Q: What is the target, and where does the binder sit?

A: It is an HTH LysR-type domain-containing protein from Pseudomonadota. The site is mostly helical, with adjoining strands and loops, and mixes hydrophobic and charged side chains. All structures and binding effects here are computed, not measured.

Q: The target sequence is: MDLRRLRYFVAVAEARSVGKAAERLRMAQPPLSVQIRKLEAEVGAPLFRRGTRGMDLTEAGQALLVRASEALALASDGIEAARAVASGKRGRLSVGYMFVLANAILPRLIPELRRSVPGVDLDFAELSASTREARVLDRSVTVALCMPAINHPEIQVARIGAQRFMLAMPTSSPLARLGSVPMARLHGRPLIALPHPDHGPASSAVVPLLRRHQVVMPIASRVETVHSAMSLVLAGEGLAILPACAQLGAPRGIVFRPLRDATDSLDIAVCWRRDSQSPLNGTFIKCAEKAVARM

The starting minibinder, 77 residues long, is: GDDDEDRNARRLLRLVRRILRLARRRGYTIAFFRALFRFIMRQMRRFSPDTAVALRRALYRAIFRALARDPEAVSAD

This is the structural model for those sequences.
């Protein structure tokens, strides 16, 4: 087994297609297929199976993916350390971010990082609610900019700010005429639901807030991203309760209003592995604190 | 069709790259990025879900590259 074969495996897993992975790797498909079959022979089990819309991982494939990603990240860290010694480069910082924070934070954060660590190669990867914990644990990102913080024994957290919840609605909504919306006015209105990142896709991040105020909002749709929620709000399918920073980049036709008497907030946090030895973690946290303070 | 959607996605990516290049001369402001993000989100509605995700990732990569080239490029509001 070699790291090249693991890299090919990870690419196929991410693309769910040998052909698409070959394109991304800039190589021919037959040699890629051969390497996958060699890896399966070495493991002694299939790593993929045919799904209805492409290739899916087997349970063995899922187990290997976690460890293969971790091994590749550690190897990359070693190469970067050697390169820093040889060429004066100060390493690489792989930043995961949740998309809701991108518009509000990254235009301030990236220049601050560039000033603070000019020799560091910066890489940015969007994280989803369902993948953010795994991407920190398998080291495919060095640090993750999250809202809310990840709750896991092997993950360290630095809380760097907070965001209040706001109601997102079409500009045509009668509630848009209010300066702030009483929680009681939400009762019975359709909710576009986003999951709580720690509680799986069937959860709702705002259910505790609604329950505390004795408000029931029937779920009209479940979505995984703030972008999708805003699209459905604009289409008239329901209301969304989103962090205030979601306003940045919101399309025309959506308005945000504070929720009256709601004190709930989501922490903005930097998350990284507890066993991380990178000196860049502290620098990243300081830069992220400055960017959040200027929001 | 799919070919038309791909062509439109490539056009949008080229347009955003050009906007970033032209705006660089004056320095990027937070107001500029608010307008750009609003524009991008509106355009994303015109694409299928799969294309929209891929295009969003490509557009934000272009924004990251522009921000990373000049650390003094972004002024206060």
């Amino acid at each position: 087994m070699d790291l090249r074969r693991l890299r090919y495996f990870v690419a196929v897993a991410e693309a769910r297609s040998v052909g698409k992975a070959a394109e991304r790797l800039r190589m021919a498909q037959p040699p890629l297929s051969v390497q996958i079959r060699k890896l399966e022979a070495e493991v002694g089990a299939p790593l993929f199976r045919r799904g209805t819309r492409g290739m899916d991982l087997t349970e063995a494939g899922q187990a290997l993916l976690v460890r293969a990603s971790e091994a590749l990240a550690l190897a990359s860290d070693g190469i970067e350390a050697a390169r820093a010694v040889a060429s004066g480069k100060r390493g690489r910082l792989s930043v995961g971010y949740m998309f809701v924070l991108a518009n509000a934070i990254l235009p301030r954060l990236i220049p601050e990082l560039r000033r603070s660590v000019p020799g560091v190669d910066l890489d940015f990867a969007e994280l989803s609610a369902s993948t953010r914990e795994a991407r920190v644990l398998d080291r495919s990102v060095t640090v993750a900019l999250c809202m809310p913080a990840i709750n896991h024994p092997e993950i360290q957290v630095a809380r760097i700010g907070a965001q209040r919840f706001m109601l997102a609605m079409p500009t045509s909504s009668p509630l848009a005429r209010l300066g702030s919306v009483p929680m009681a006015r939400l009762h019975g209105r359709p909710l576009i639901a986003l999951p709580h990142p720690d509680h799986g896709p069937a959860s709702s991040a705002v259910v505790p807030l609604l329950r505390r105020h004795q408000v029931v909002m029937p779920i009209a749709s479940r979505v995984e991203t703030v972008h999708s929620a805003m699209s459905l709000v604009l289409a008239g399918e329901g209301l969304a309760i989103l962090p205030a920073c979601a306003q940045l980049g919101a399309p025309r036709g959506i308005v945000f209003r504070p929720l009256r008497d709601a004190t709930d907030s989501l922490d903005i946090a930097v998350c990284w592995r507890r066993d991380s030895q990178s000196p860049l973690n502290g620098t990243f946290i300081k830069c992220a604190e400055k960017a959040v303070a200027r929001m | 069709g799919d070919d038309d959607e791909d062509r439109n996605a490539r056009r949008l990516l080229r347009l955003v790259r050009r906007i970033l290049r032209l705006a660089r001369r004056r320095g990027y402001t937070i107001a500029f990025f608010r307008a750009l993000f609003r524009f991008i989100m509106r355009q994303m509605r015109r694409f299928s879900p799969d294309t929209a995700v891929a295009l969003r990732r490509a557009l934000y990569r272009a924004i990251f590259r522009a921000l990373a080239r000049d650390p003094e490029a972004v002024s206060a509001d």

How do I tell their residues apart?

A: Every residue mentioned with a number above 77 is the target's, and the rest are the binder's. Each step mutates the parent sequence, meaning the best design so far.

Q: L67, in binder helix 3, rests against target P107 and I110. Would L67I be worth keeping?

A: Yes, predicted binding improves greatly, and it enters the parent sequence. Isoleucine keeps those contacts and adds P111, so its branching probably fits this nonpolar patch better.

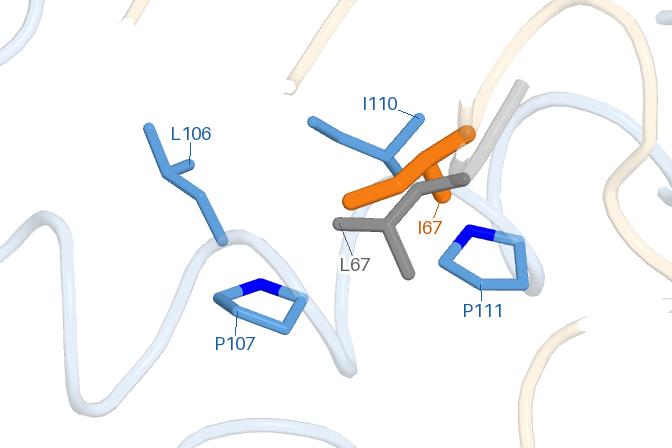
L67I beside target L106, P107, I110 and P111, with the old side chain gray, the new one orange and target residues blue. The close-ups each come from a single predicted structure, whose polar contacts are dashed; some don't hold up in repeat predictions, and the text doesn't count them.

Q: F37, in helix 2, touches N103 and P107. Can F37L be regarded as beneficial?

A: No, it is predicted to be detrimental. Leucine reaches only N103, and R34, Y60 and I67 also lose contacts. It may fill this space less well than an aromatic ring.

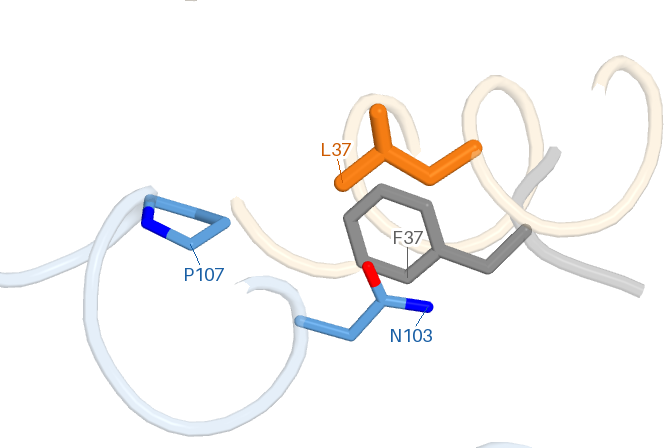
F37L beside target N103 and P107.

Q: F64, in helix 3, lies among Y97, A102, L106, I110 and F124. Is F37G+F64Y a gain or a loss?

A: A large predicted loss, leaving no reliable binding pose. Removing the ring at 37 or burying a hydroxyl at 64 could each be responsible.

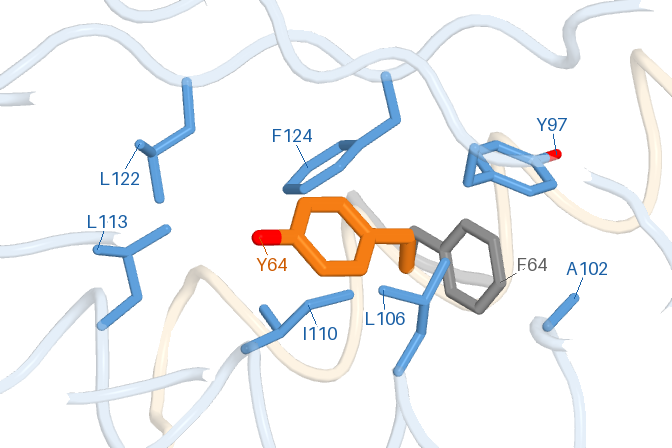
F64Y laid onto the parent pose, near target Y97, L106, I110 and F124.

Q: D70 sits in a loop without lasting target contact. Would D70N be worth adopting?

A: Not especially; predicted binding barely changes, so D70 stays. Asparagine makes no lasting contact either, suggesting that this charge matters little.

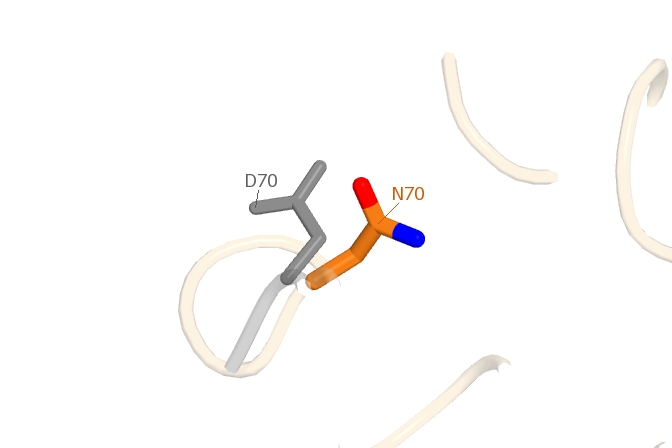
D70N, with no target residue near enough to draw.

Q: In helix 2, R34 leans on L248, while M44 has no consistent partner in the parent sequence. Is R34W+M44L beneficial?

A: Yes, the prediction improves, and both mutations carry forward. W34 still touches L248, and L44 has no steady partner. Tryptophan may cover the target's leucine better, but this step cannot apportion the credit.

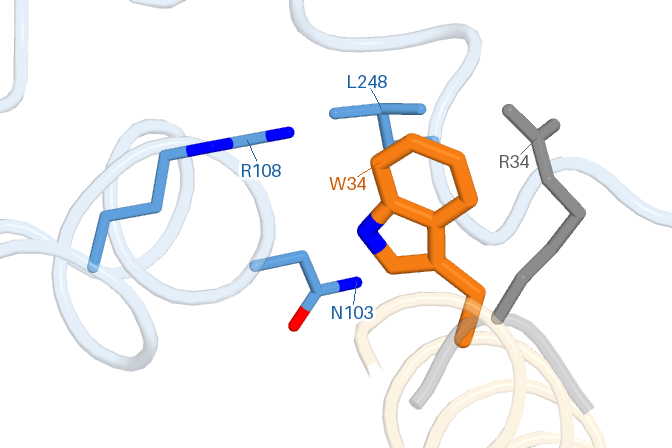
R34W beside target N103, R108 and L248.

Q: I67 touches P107, I110 and P111. Would I67V be a gain or a loss?

A: A large loss in predicted binding. Valine retains only I110. Although A68 picks up L122, P71 loses P111 and E72 loses its salt bridge to R115. Valine branches like isoleucine but is shorter, so reach seems to matter alongside shape.

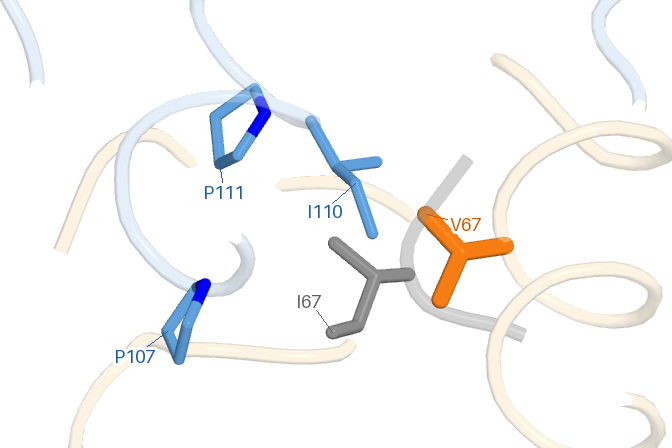
I67V beside target P107, I110 and P111.

Q: F33, in helix 2, lies against P107, and F64 occupies its hydrophobic pocket. Would F33M+F64G be worth keeping?

A: No, predicted binding declines sharply, and the binder cannot be placed with confidence. Glycine presumably empties the pocket and loosens the helix, though F33M may contribute.

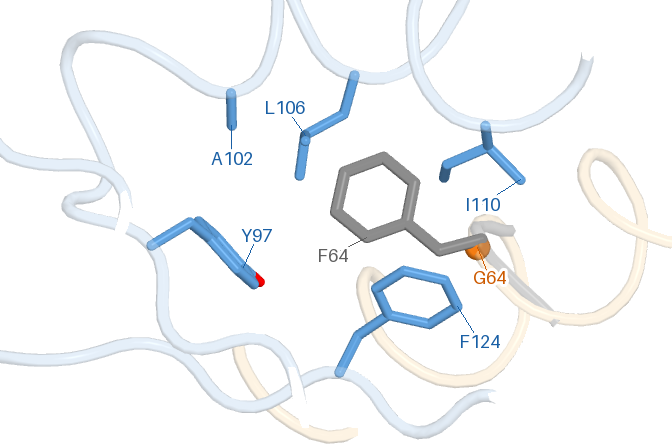
F64G laid onto the parent pose, near target Y97, L106, I110 and F124.

Q: R56, in helix 3, touches F99 and forms a salt bridge with E126. Can R56K be considered beneficial?

A: No, it is modelled as detrimental. Lysine keeps both interactions, while neighboring R57 stops packing against E126. Arginine's broader charged group may suit this spot, but the contacts explain little.

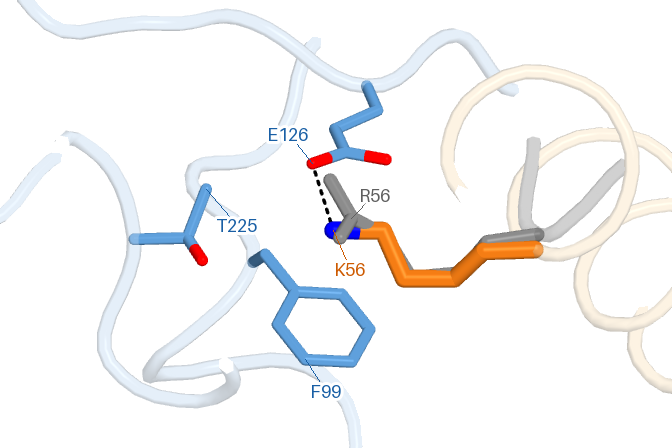
R56K beside target F99, E126 and T225.

Q: F37 still meets N103 and P107. Is F37Y a gain or a loss?

A: A predicted gain, and it joins the parent sequence. Y37 keeps N103 and trades P107 for F99 and G249. W34 gains N103 and A104, and the F33 backbone hydrogen-bonds to N103, while Y60 gives up its own bond to N103 and its contact with A102. The longer, polar-tipped ring seems to reseat helix 2 around N103.

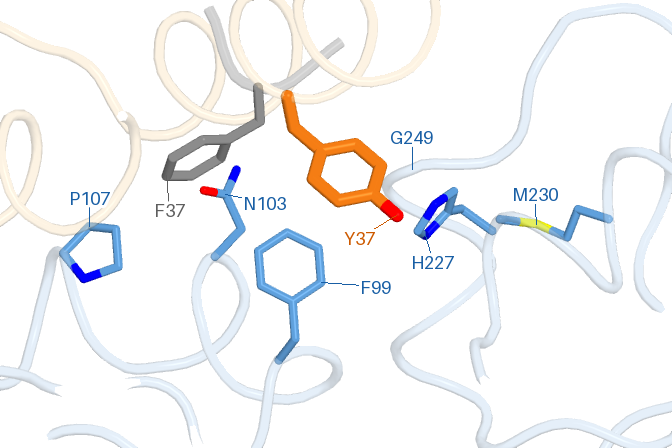
F37Y beside target F99, N103, P107 and G249.

Q: M41, in helix 2, nestles against F99 and H227. Would M41R be worth adopting?

A: No, computed binding falls steeply, and no dependable pose remains. A charged group probably sits poorly against rings that flexible, nonpolar methionine can accommodate.

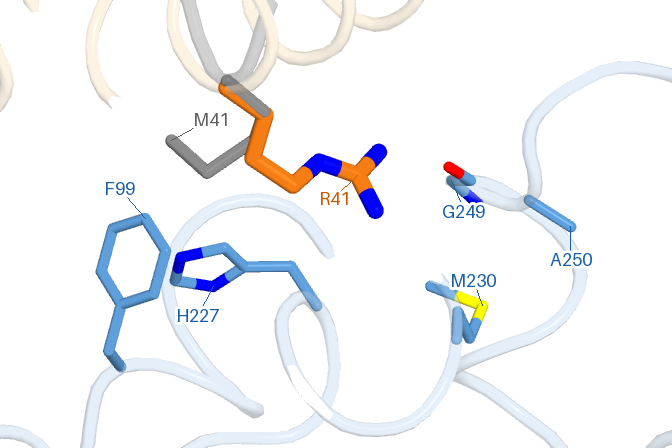
M41R laid onto the parent pose, near target F99, H227 and M230.

Q: F64 fills its pocket, and loop residue E72 pairs with R115. Is F64Q+E72A beneficial?

A: No, it is predicted to be highly detrimental, with the binder's placement uncertain. A polar amide in a greasy pocket and a missing salt bridge are both plausible causes.

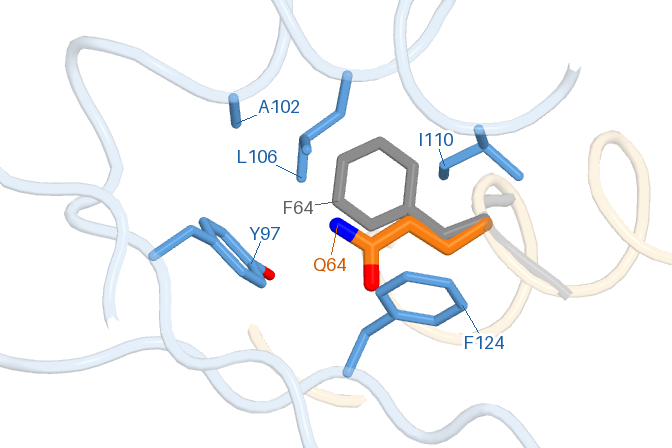
F64Q laid onto the parent pose, near target Y97, L106, I110 and F124.

Q: R61 and R65, a turn apart on helix 3, both form salt bridges with D123. Would R61H+R65G be a gain or a loss?

A: A large predicted loss, without a trustworthy pose. Mostly neutral histidine and glycine are unlikely to replace that charge pairing, and glycine may weaken the helix. Their separate effects are unknown.

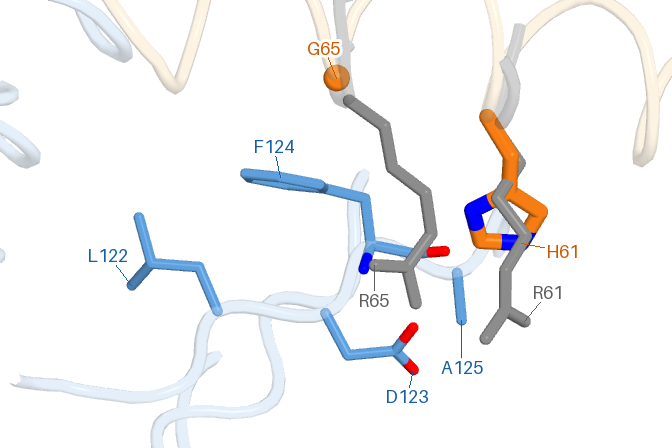
R61H+R65G laid onto the parent pose, near target L122, D123, F124 and A125.

Q: W34 now spans N103, A104, L248 and G249. Would the reversal W34R be worth keeping?

A: No, expected binding declines. Arginine touches only L248, the F33 backbone bond to N103 disappears, and R38 loses G249. This isolates a benefit of tryptophan, at least alongside Y37, probably from its broad ring.

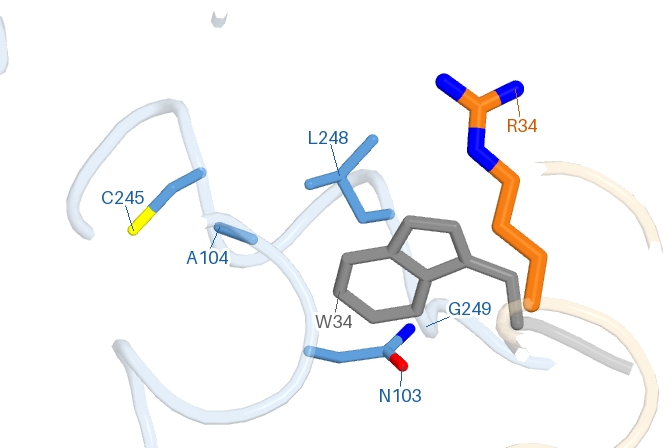
W34R beside target N103, A104, L248 and G249.

Q: Loop residue P71 rests on P111 and R114. Can P71V be regarded as beneficial?

A: No, the prediction is much worse and gives no reliable pose. Proline's rigidity may hold the loop in a shape that fits the target.

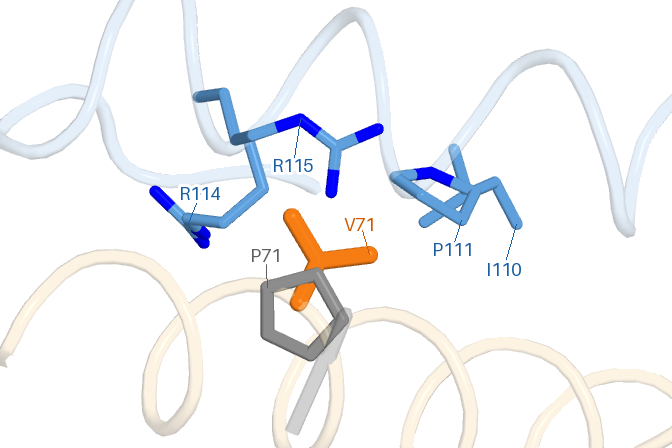
P71V laid onto the parent pose, near target I110, P111, R114 and R115.

Q: With W34 covering N103, A104, L248 and G249, is W34Y a gain or a loss?

A: A large computed loss. Tyrosine keeps L248 and hydrogen-bonds to R108, but misses the other partners. Despite new packing by I30, Y37 and Y60, the F33 bond to N103 and the E72 bridge to R115 vanish. Aromatic character alone seems insufficient, though the contacts do not explain why tyrosine costs more than arginine.

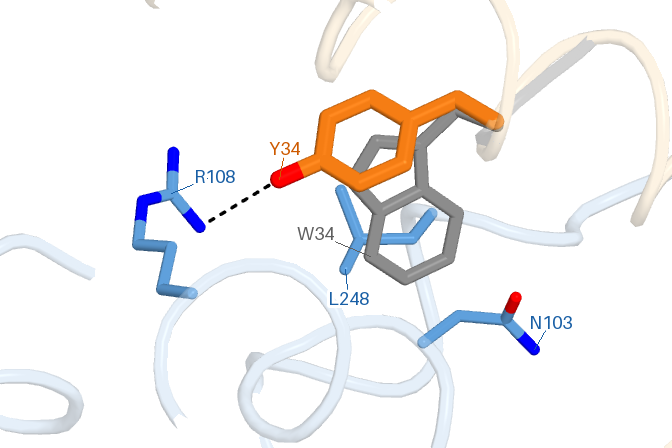
W34Y near target N103, R108 and L248, with the old binder laid onto the new pose.

Q: Y60, in helix 3, touches F99. Would Y60F be worth adopting?

A: No, predicted binding declines. F60 still meets F99, and I30, F33 and A68 gain packing, but the F33 bond to N103 goes and W34 loses A104 and G249. The Y60 hydroxyl has no hydrogen bond to the target in the parent sequence, so its contribution may be indirect.

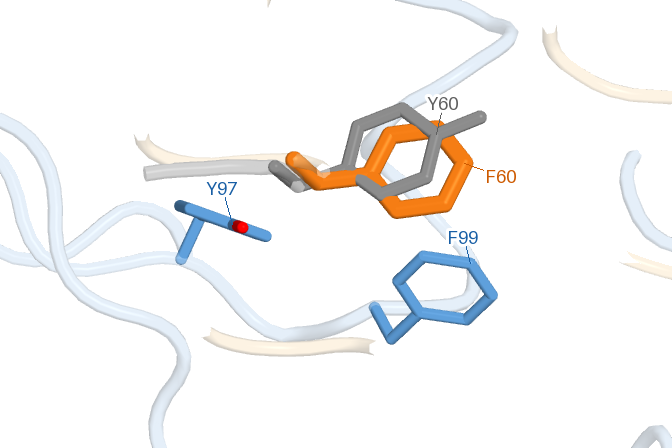
Y60F near target Y97 and F99, with the old binder laid onto the new pose.

Q: Which design is best overall?

A: The one carrying R34W+F37Y+M44L+L67I, which has a confidently modelled interface and is predicted to bind far better than the start.

Its sequence is: GDDDEDRNARRLLRLVRRILRLARRRGYTIAFFWALYRFIMRQLRRFSPDTAVALRRALYRAIFRAIARDPEAVSAD

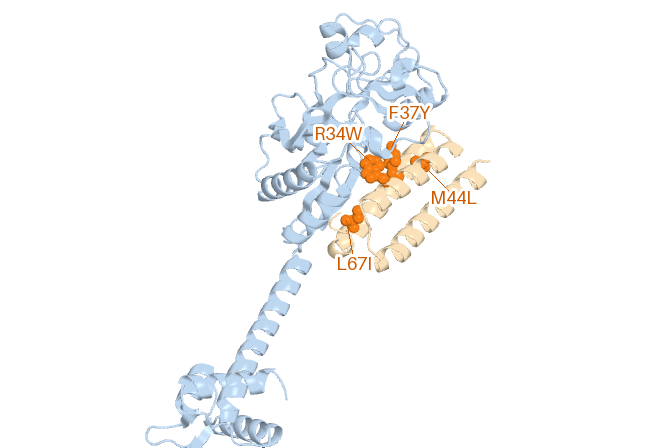
The final complex, with the target pale blue, the binder pale orange and side chains that differ from the start as orange spheres.

Q: What does this target want from a binder?

A: On helix 2, the predictions favor tryptophan at 34 and tyrosine at 37 around target N103 and G249, with methionine at 41 against F99 and H227. On helix 3, they favor isoleucine at 67 across P107, I110 and P111, tyrosine at 60 beside F99, and arginine at 56 facing E126. In the following loop, they favor proline at 71.

They also support keeping F64 in its hydrophobic pocket and R61 and R65 opposite D123, although that evidence comes from combined mutations. They argue against smaller side chains at 34, 37 and 67, a positive charge at 41, and assuming that a conservative swap at the interface is harmless.